# Tuning an antibody against 6-carboxy-5,6,7,8-tetrahydropterin synthase

The target is the enzyme 6-carboxy-5,6,7,8-tetrahydropterin synthase from Staphylococcaceae. The site is mostly helical, with a hydrophobic patch among many acidic side chains.

Target sequence: MYQTPAHDYQYELNKDLNFSAAHYVPDERAGKCSRVHGHTYFVNITLAGDQLDDLGFLVNFSSLKSLISDAFDHTLLNEHERFKERPPTSETLAETIYDMVETFIAGLDNRPVCLQIYLQETPTSYVIYRPKESRK

Starting antibody Fv: VH: QVQLVQSGAEVKKPGASVKVSCKASGYTPKFYYMHWVRQAPGQGLEWMGRIILLTGETKYAPRLQDRVTMTRDTSTSTVYMELSSLRSEDTAVYYCARDEIGLGMYWGQGTTVTVSS VL: DVVMTQSPLSLPVTLGQPASISCKSSQSLLLRGRLNYLNWFQQRPGQSPRRLIYEASYRDSGVPDRFSGSGSGTDFTLKISRVEAEDVGVYYCMQSLHFPYTFGQGTRLEIK

A model of the two together, with the target as the first chain:
């Protein structure tokens, strides 16, 4: 059970997926993480919205899985352009996944929102990324 | 490496329709947006719409919504754009562009459509 | 429709020198205080367009480091740190937040 932010949206969806990737943090202060190593990441994507599409979906679950798996599964994360300026840590990966999901759903007519990304790097280590809404 | 190959040039009369295909050669990811963009001679770029290959969901530019139809065949990884009720101002090069969010963007070679009486 | 205005429309540059292209949007392209849906494209003579930059500042796959994007909200800039001969062409900005997506009018980059 994922803890999600409070909201007033009518629908809330969660999609679980896994992918395997390698990474390293290029700084000796990262200890063992400074050498190339791999994980099987577990991801939960939490979406919300008030409007369904013409087929009755908030978002197509297979689209979410393909979006993330096509990008990251069986890759070295450090080689992606999104990680040239910062290392692919669990925190930055979760943030990157959030941005990719938001870009995908921004292209949909019913305009759902992504509330958070849950990312588990090891059986005992996870992060939750929740973007801070901009105040106008 | 992925290549997008579009169907060949077309010459059409006003009032006719044209259907342009866009097919990937080689490996194709399961998820992407396929956009259609056109460029009239000597002019800039105009976004026409997009289709999601996986689901077939479409979004069209409002100026073209009543004349454009985009479809796909998932078994051949081919996307089609059909424009009906052609006018001389529809003369343009028509491009497909595949947006693989987070991975890159790939463009077809373009299809010249000429509408003349 | 969101109007995208590029400046300059013609940009002669000496080989090896920097170039800078401005793009202004009639509406904000910043989503939720974080993501700017502004893209830059290059179209070399006789070729299809190629995306250089997405989300205002990320280089697309295979784009050389000499290209960089910056800006937020309504004001965006593409910079080429050292212009090379193959950089000749027309550069377009495009917004991808508000339907329909719209392009700027283009900037023609030429070598003096």
């Amino acid at each position: 059970m994922y803890q999600t932010p409070a909201h007033d949206y009518q629908y809330e969806l969660n999609k679980d997926l896994n992918f395997s990737a390698a990474h390293y943090v290029p700084d000796e202060r990262a200890g063992k993480c400074s050498r190339v190593h791999g994980h099987t990441y577990f991801v939960n994507i939490t979406l919300a919205g008030d409007q369904l599409d013409d087929l009755g979906f908030l978002v197509n679950f297979s689209s979410l899985k393909s979006l993330i798996s096509d990008a990251f599964d069986h890759t070295l994360l450090n080689e992606h352009e999104r990680f040239k300026e910062r290392p692919p840590t669990s925190e930055t990966l979760a943030e990157t996944i959030y941005d990719m999901v938001e870009t995908f759903i921004a292209g949909l007519d019913n305009r759902p929102v992504c509330l958070q990304i849950y990312l588990q790097e090891t059986p005992t280590s996870y992060v939750i990324y929740r973007p801070k809404e901009s105040r106008k | 490496q992925v290549q997008l190959v579009q169907s060949g040039a077309e010459v059409k009369k006003p009032g006719a329709s044209v259907k342009v295909s866009c097919k990937a050669s080689g490996y194709t990811p399961k998820f992407y947006y396929m956009h259609w963009v056109r460029q009239a001679p000597g002019q800039g770029l105009e976004w026409m719409g997009r289709i999601i290959l996986l689901t077939g969901e479409t979004k069209y530019a409002p100026r073209l919504q009543d004349r454009v139809t985009m479809t796909r065949d998932t078994s051949t990884s081919t996307v089609y754009m059909e424009l009906s009720s052609l006018r001389s101002e529809d003369t343009a090069v028509y491009y497909c562009a595949r947006d693989e969010i987070g991975l890159g963007m790939y463009w077809g070679q373009g299809t010249t459509v000429t509408v003349s009486s | 429709d969101v109007v995208m205005t590029q400046s300059p429309l013609s940009l002669p540059v000496t080989l090896g020198q920097p170039a800078s292209i401005s793009c202004k949007s009639s509406q904000s392209l910043l989503l939720r205080g974080r993501l700017n849906y502004l893209n830059w494209f290059q179209q070399r003579p006789g070729q299809s367009p190629r995306r250089l930059i997405y989300e205002a500042s990320y280089r697309d796959s295979g784009v050389p480091d000499r290209f960089s994007g910056s800006g937020s909200g309504t004001d965006f800039t593409l910079k080429i740190s050292r212009v090379e001969a193959e950089d000749v062409g027309v550069y377009y900005c495009m917004q991808s937040l508000h339907f329909p997506y719209t392009f700027g009018q283009g900037t023609r980059l030429e070598i003096k």

Antibody residues carry HC (heavy chain) or LC (light chain); unprefixed residues are the target's. Numbering is sequential along each chain. All structures and binding outcomes here are computed, not measured.

Initially, HC F31 and HC I101 cover the patch around L67 and F104, while LC R32 and LC R34 pair with the acidic stretch E95, D99 and E102. Each mutant is made from, and compared with, the current lead, beginning with this Fv.

## 1. HC Y27N/Y33F and LC Y37R/F99M

The prediction flags HC Y27N/Y33F with LC Y37R/F99M as possibly neutral for affinity, so the lead stays. In CDR-H1, HC F33 still rests on F104 and G107, but lacks the hydroxyl that bonded to the F104 backbone. LC R37 loses tyrosine's hydrogen bonds to T103, LC M99 leaves G107, and HC N27 gives up a faint touch on D70. These contacts seem dispensable, though a new backbone bond from HC G102 to H80 may compensate.

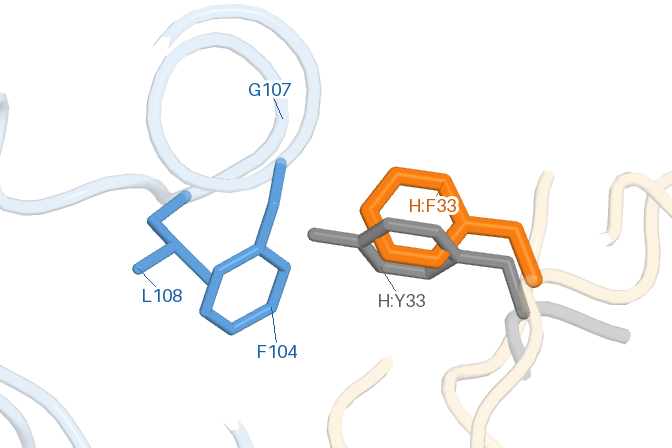
HC Y33F beside F104, G107 and L108, with the old side chain gray, the new one orange and target residues blue. The close-ups each come from a single predicted structure, whose polar contacts are dashed; some don't hold up in repeat predictions, and the text doesn't count them.

## 2. HC R50M and LC E55W

Predicted affinity for HC R50M with LC E55W is severely compromised. In CDR-L2, LC E55 formed a salt bridge with R82 and a hydrogen bond with T103; the bulky tryptophan instead lies against Y98 and E102. In CDR-H2, methionine cannot reproduce the bond from HC R50 to the G107 backbone. The pose shifts, and either swap could be responsible.

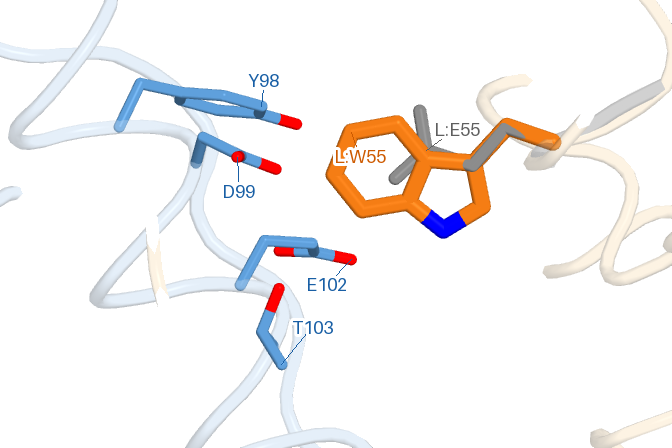
LC E55W near Y98, D99, E102 and T103, with the old binder laid onto the new pose.

## 3. HC L103D and LC L31D

Per the modelling, HC L103D with LC L31D appears neutral and is not kept. In CDR-H3, HC D103 abandons leucine's packing against D70 and A71. In CDR-L1, LC D31 gains a salt bridge to R111 but sits near the like-charged E102. The gains and costs plausibly cancel.

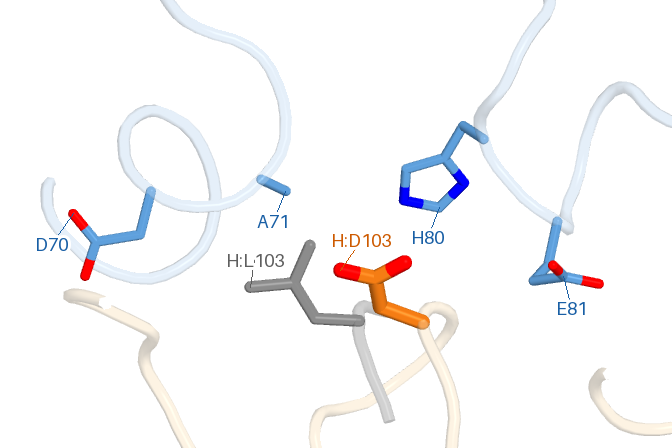
HC L103D with D70, A71, H80 and E81.

## 4. HC Y33D/T55Y and LC Y37D/F99Y

HC Y33D/T55Y with LC Y37D/F99Y produces far looser predicted binding than the current lead. No reliable pose emerges, so only the old contacts are known: HC Y33 on F104, HC T55 on N60, LC Y37 on T103 and LC F99 on G107. Both tyrosines were replaceable in mutant 1, so adding two carboxylates against an acidic surface is a reasonable suspect.

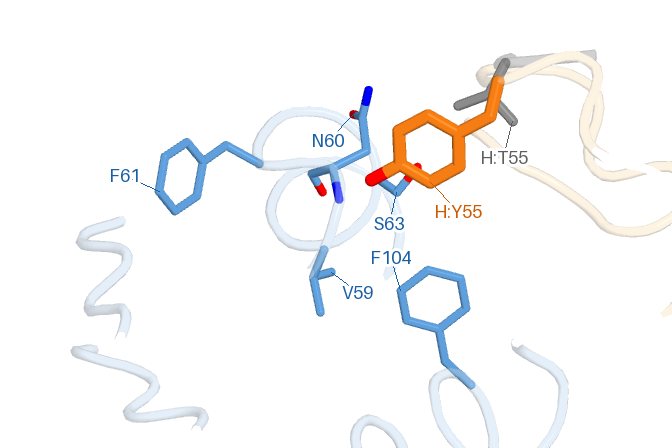
HC T55Y laid onto the earlier pose, near N60, F61 and S63.

## 5. HC T55D

HC T55D is predicted to make a tighter binder, and this mutant becomes the current lead. At this CDR-H2 position, threonine merely rested against N60, whereas aspartate hydrogen-bonds to it. A carboxylate is a good partner for an amide, which probably outweighs the lost contact between HC L103 and D70.

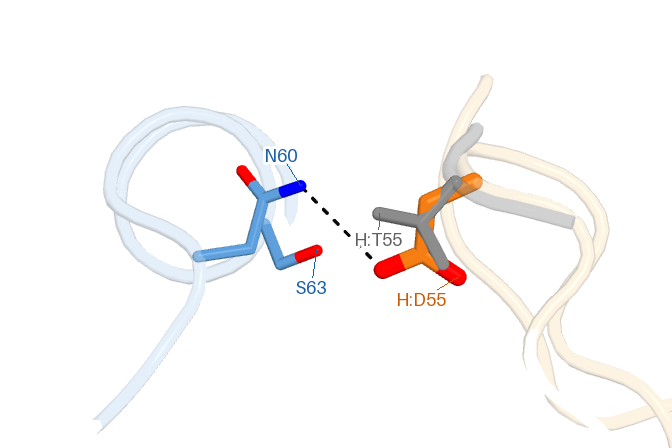
HC T55D beside N60 and S63.

## 6. HC E100R/L103M

HC E100R/L103M is flagged for a loss of computed affinity. Both swaps lie in CDR-H3. HC R100 only grazes D70, where glutamate had no steady contact, and HC M103 meets A71 as leucine did. Meanwhile HC F31 loses its backbone bond to D70 and LC R34 comes off Y98, so the cost may arise elsewhere in the interface.

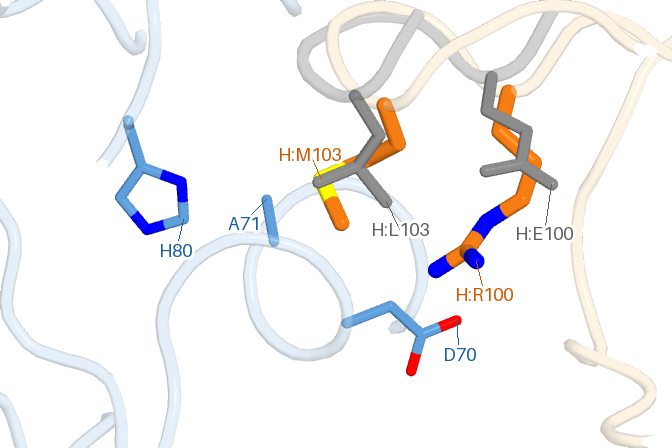
HC E100R/L103M with D70, A71 and H80.

## 7. HC K30N and LC R34G/L35Y/Y37N

Modelled affinity for HC K30N with LC R34G/L35Y/Y37N is greatly reduced, and the complex cannot be placed with confidence. In the lead, LC R34 bridges E95 and D99 and bonds to Y129, while LC L35 and LC Y37 cover D99 and T103. Glycine removes that charged anchor and may loosen CDR-L1. HC K30 bonds to D70 through its backbone and seems less likely to matter, though no swap is isolated.

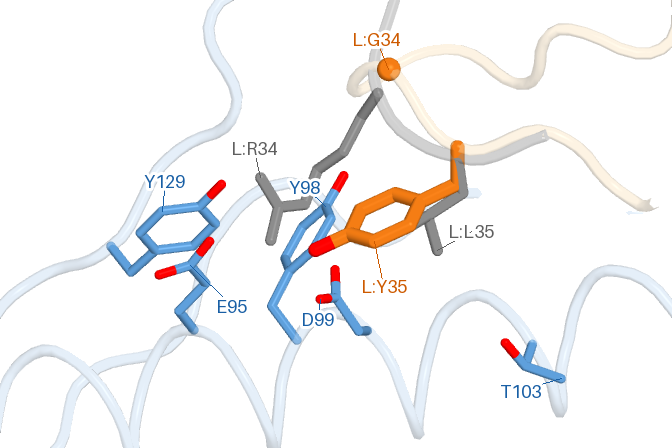
LC R34G/L35Y laid onto the earlier pose, near E95, Y98, D99 and Y129.

## 8. HC Y33M and LC R32P

In the prediction, HC Y33M with LC R32P appears to compromise binding badly. Proline in CDR-L1 erases the salt bridges from LC R32 to E102 and E133, and could also distort the loop. HC M33 keeps contact with G107 but loses F104, which phenylalanine retained in mutant 1. Both losses may contribute.

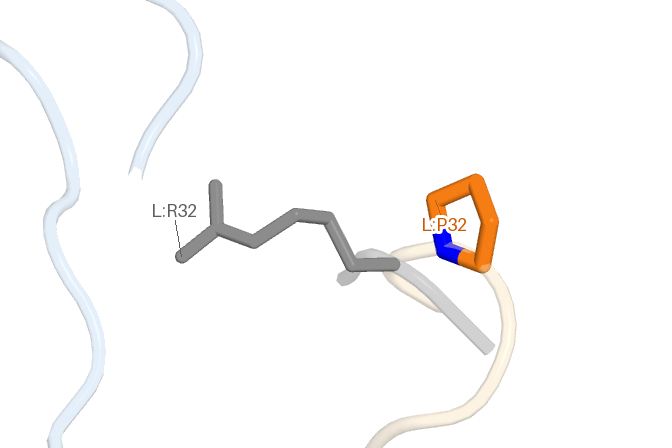
LC R32P with the old binder laid onto the new pose and no target residue near enough to draw.

## 9. HC P29G/I52L/L103M/G104S

HC P29G/I52L/L103M/G104S produces tighter computed binding, and all four swaps enter the current lead. HC M103 now reaches beyond A71 to H80 and M100, and the neighbouring HC G102 backbone bonds to R82. HC G29 retreats from proline's contact with D70, HC L52 stays marginal, and HC S104 has no steady partner. Methionine made no such gain in mutant 6, so the accompanying swaps may help position it.

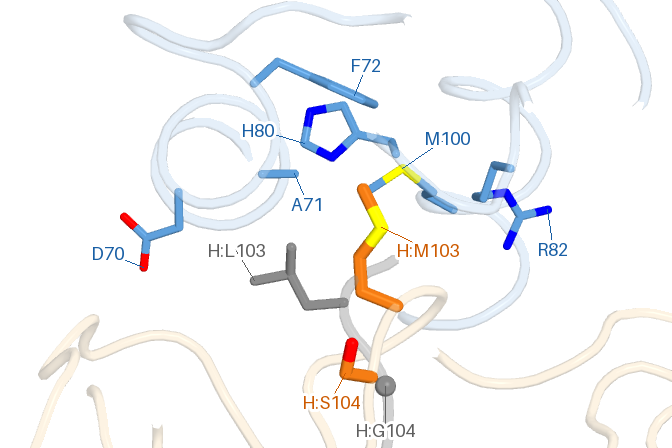
HC L103M/G104S near A71, H80, R82 and M100.

## 10. HC F31P and LC R34K

HC F31P with LC R34K is expected to make a looser binder. In CDR-H1, proline keeps S63 and S66 but loses L67, F104 and the backbone bond to D70; it has neither an aromatic ring nor an amide hydrogen. LC K34 preserves both salt bridges, though not the Y129 hydrogen bond or Y98 contact. Uncovering the hydrophobic patch may be the larger cost.

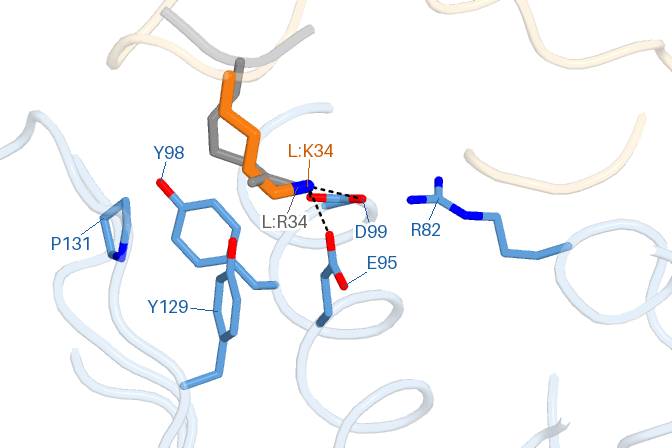
LC R34K among E95, Y98, D99 and Y129.

## 11. HC L53Y/E100R

The prediction flags HC L53Y/E100R for an affinity gain, and both swaps join the current lead. HC R100 hydrogen-bonds to the D70 backbone, where glutamate had no steady partner, and HC I101 gains contact with M100. Positive charge should suit this acidic region, yet arginine only grazed it in mutant 6, so context seems important. HC Y53, like the leucine before it, makes no stable contact, but could act indirectly through CDR-H2.

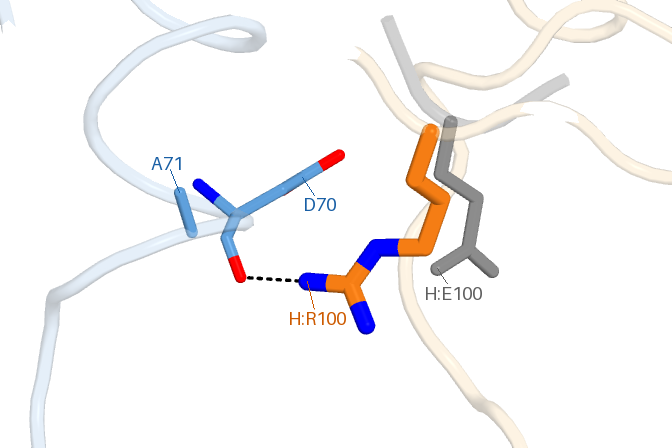
HC E100R beside D70 and A71.

## 12. LC L35F

Predicted affinity for LC L35F is essentially unaltered, so leucine stays. The larger ring extends this CDR-L1 contact from D99 to Y98 and E102, while LC F99 slips off G107. Extra hydrophobic bulk on a largely charged surface apparently earns little.

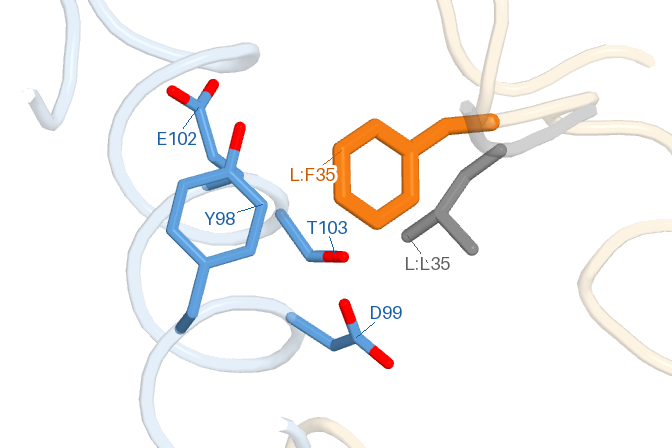
LC L35F against Y98, D99, E102 and T103.

## 13. HC R100Y

Per the computation, HC R100Y appears to weaken binding. Tyrosine trades the D70 backbone bond for bonds to the L67 and A71 backbones, and lies against D70 and A71 as HC M103 loses A71. This single swap favors arginine over tyrosine, perhaps for its charge or because the ring crowds its neighbour.

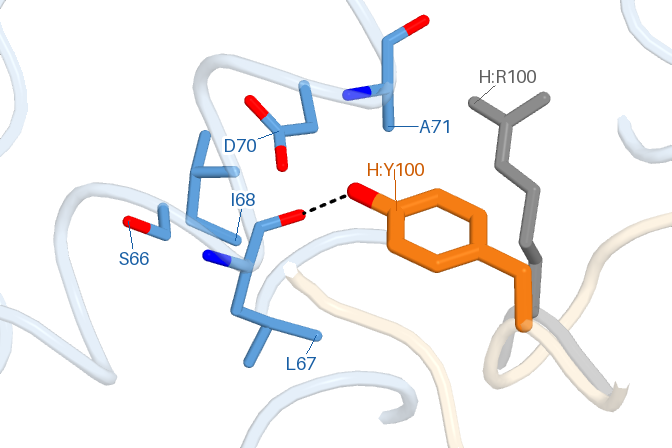
HC R100Y near L67, D70 and A71.

## 14. HC Y27R and LC R34L

HC Y27R with LC R34L produces looser modelled binding. LC L34 touches Y98 and P131 but cannot replace arginine's salt bridges to E95 and D99 or its bond to Y129. HC R27 loses only a glancing contact with D70, as did asparagine in neutral mutant 1, making the LC swap the likelier cause.

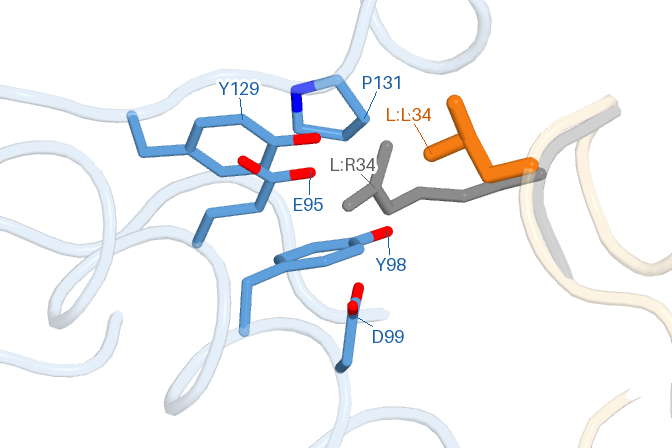
LC R34L among E95, Y98, D99, Y129 and P131.

## 15. HC F31M/L54V/D55Y and LC L35F

HC F31M/L54V/D55Y with LC L35F is predicted to make a looser binder. HC M31 retains phenylalanine's partners, and LC F35 repeats the contacts that were neutral alone. The shorter HC V54 loses S63 and S66, while HC Y55 settles on S63, which aspartate only brushes in this lead. Suspicion falls on CDR-H2, although methionine may also fill the patch less well than a ring.

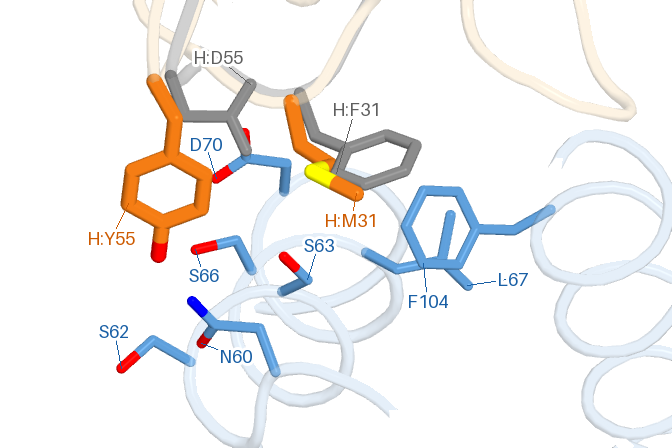
HC F31M/D55Y near N60, S63, L67 and F104.

## 16. HC Y33S/R100G and LC R32S/R34Q

HC Y33S/R100G with LC R32S/R34Q is flagged for a large loss of predicted affinity, with no trustworthy pose. The swaps remove the arginines that engaged D70, E102, E95 and D99, whereas HC Y33 only skims F104 in the lead. Lost charge complementarity is the natural inference.

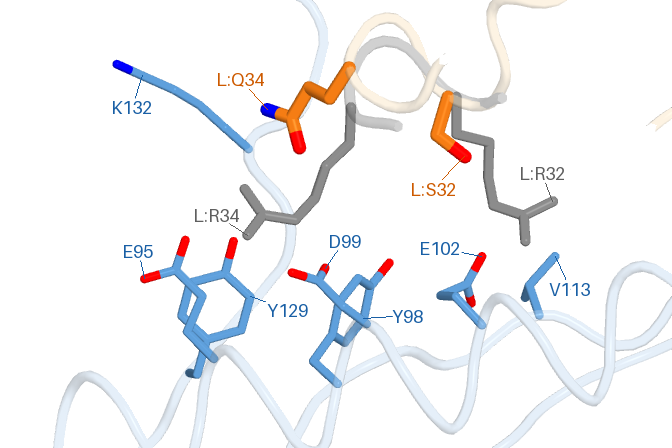
LC R32S/R34Q laid onto the earlier pose, near E95, D99, E102 and V113.

## 17. LC R32F

Computed affinity for LC R32F is compromised, and the lead stands. Phenylalanine lies against E102, S134 and R135, but gives up arginine's salt bridge to E102 and its contact with V113. With no accompanying swap, this suggests that packing cannot substitute for charge here.

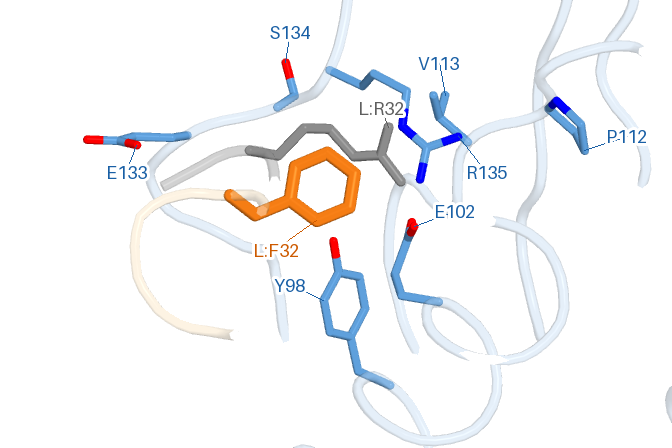
LC R32F near E102, V113, S134 and R135.

## What this target wants

The best design is mutant 11, carrying HC P29G/I52L/L53Y/T55D/E100R/L103M/G104S and an unchanged LC. It has a confidently modelled interface and is predicted to bind far better than the start.

Final sequence: VH: QVQLVQSGAEVKKPGASVKVSCKASGYTGKFYYMHWVRQAPGQGLEWMGRILYLDGETKYAPRLQDRVTMTRDTSTSTVYMELSSLRSEDTAVYYCARDRIGMSMYWGQGTTVTVSS VL: DVVMTQSPLSLPVTLGQPASISCKSSQSLLLRGRLNYLNWFQQRPGQSPRRLIYEASYRDSGVPDRFSGSGSGTDFTLKISRVEAEDVGVYYCMQSLHFPYTFGQGTRLEIK

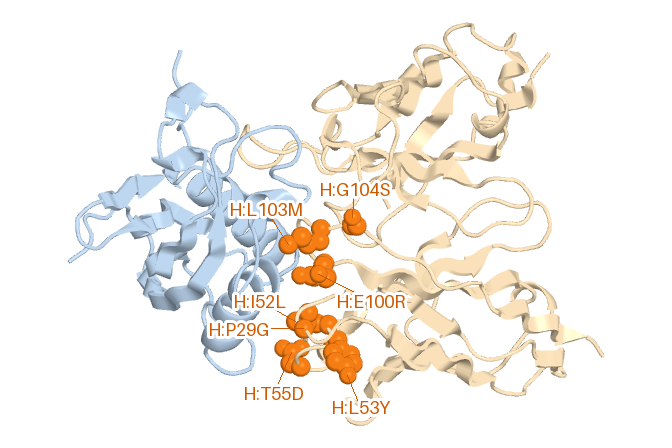
The final complex, with the target pale blue, the binder pale orange and side chains that differ from the start as orange spheres.

The predictions favor a hydrophobic centre supported by positive charge. HC F31 and HC I101 cover L67 and F104, HC L54 reaches S63 and S66, and flexible HC M103 lies against A71 and H80. Arginine is preferred at LC 32 for E102, at LC 34 for E95, D99 and Y129, and, in the final loop context, at HC 100 for the D70 backbone.

Acidic residues suit particular spots: LC E55 pairs with R82, and aspartate is favored over threonine at HC 55, although its bond to N60 does not persist in the final model.

The predictions disfavor stripping the CDR-L1 arginines. With less certainty, because the swaps came in groups, they also argue against proline at HC 31 or LC 32, aspartate at HC 33 or LC 37, and a bulky ring at LC 55. Extra aromatic contact alone brings no predicted gain at LC 32, LC 35 or HC 100.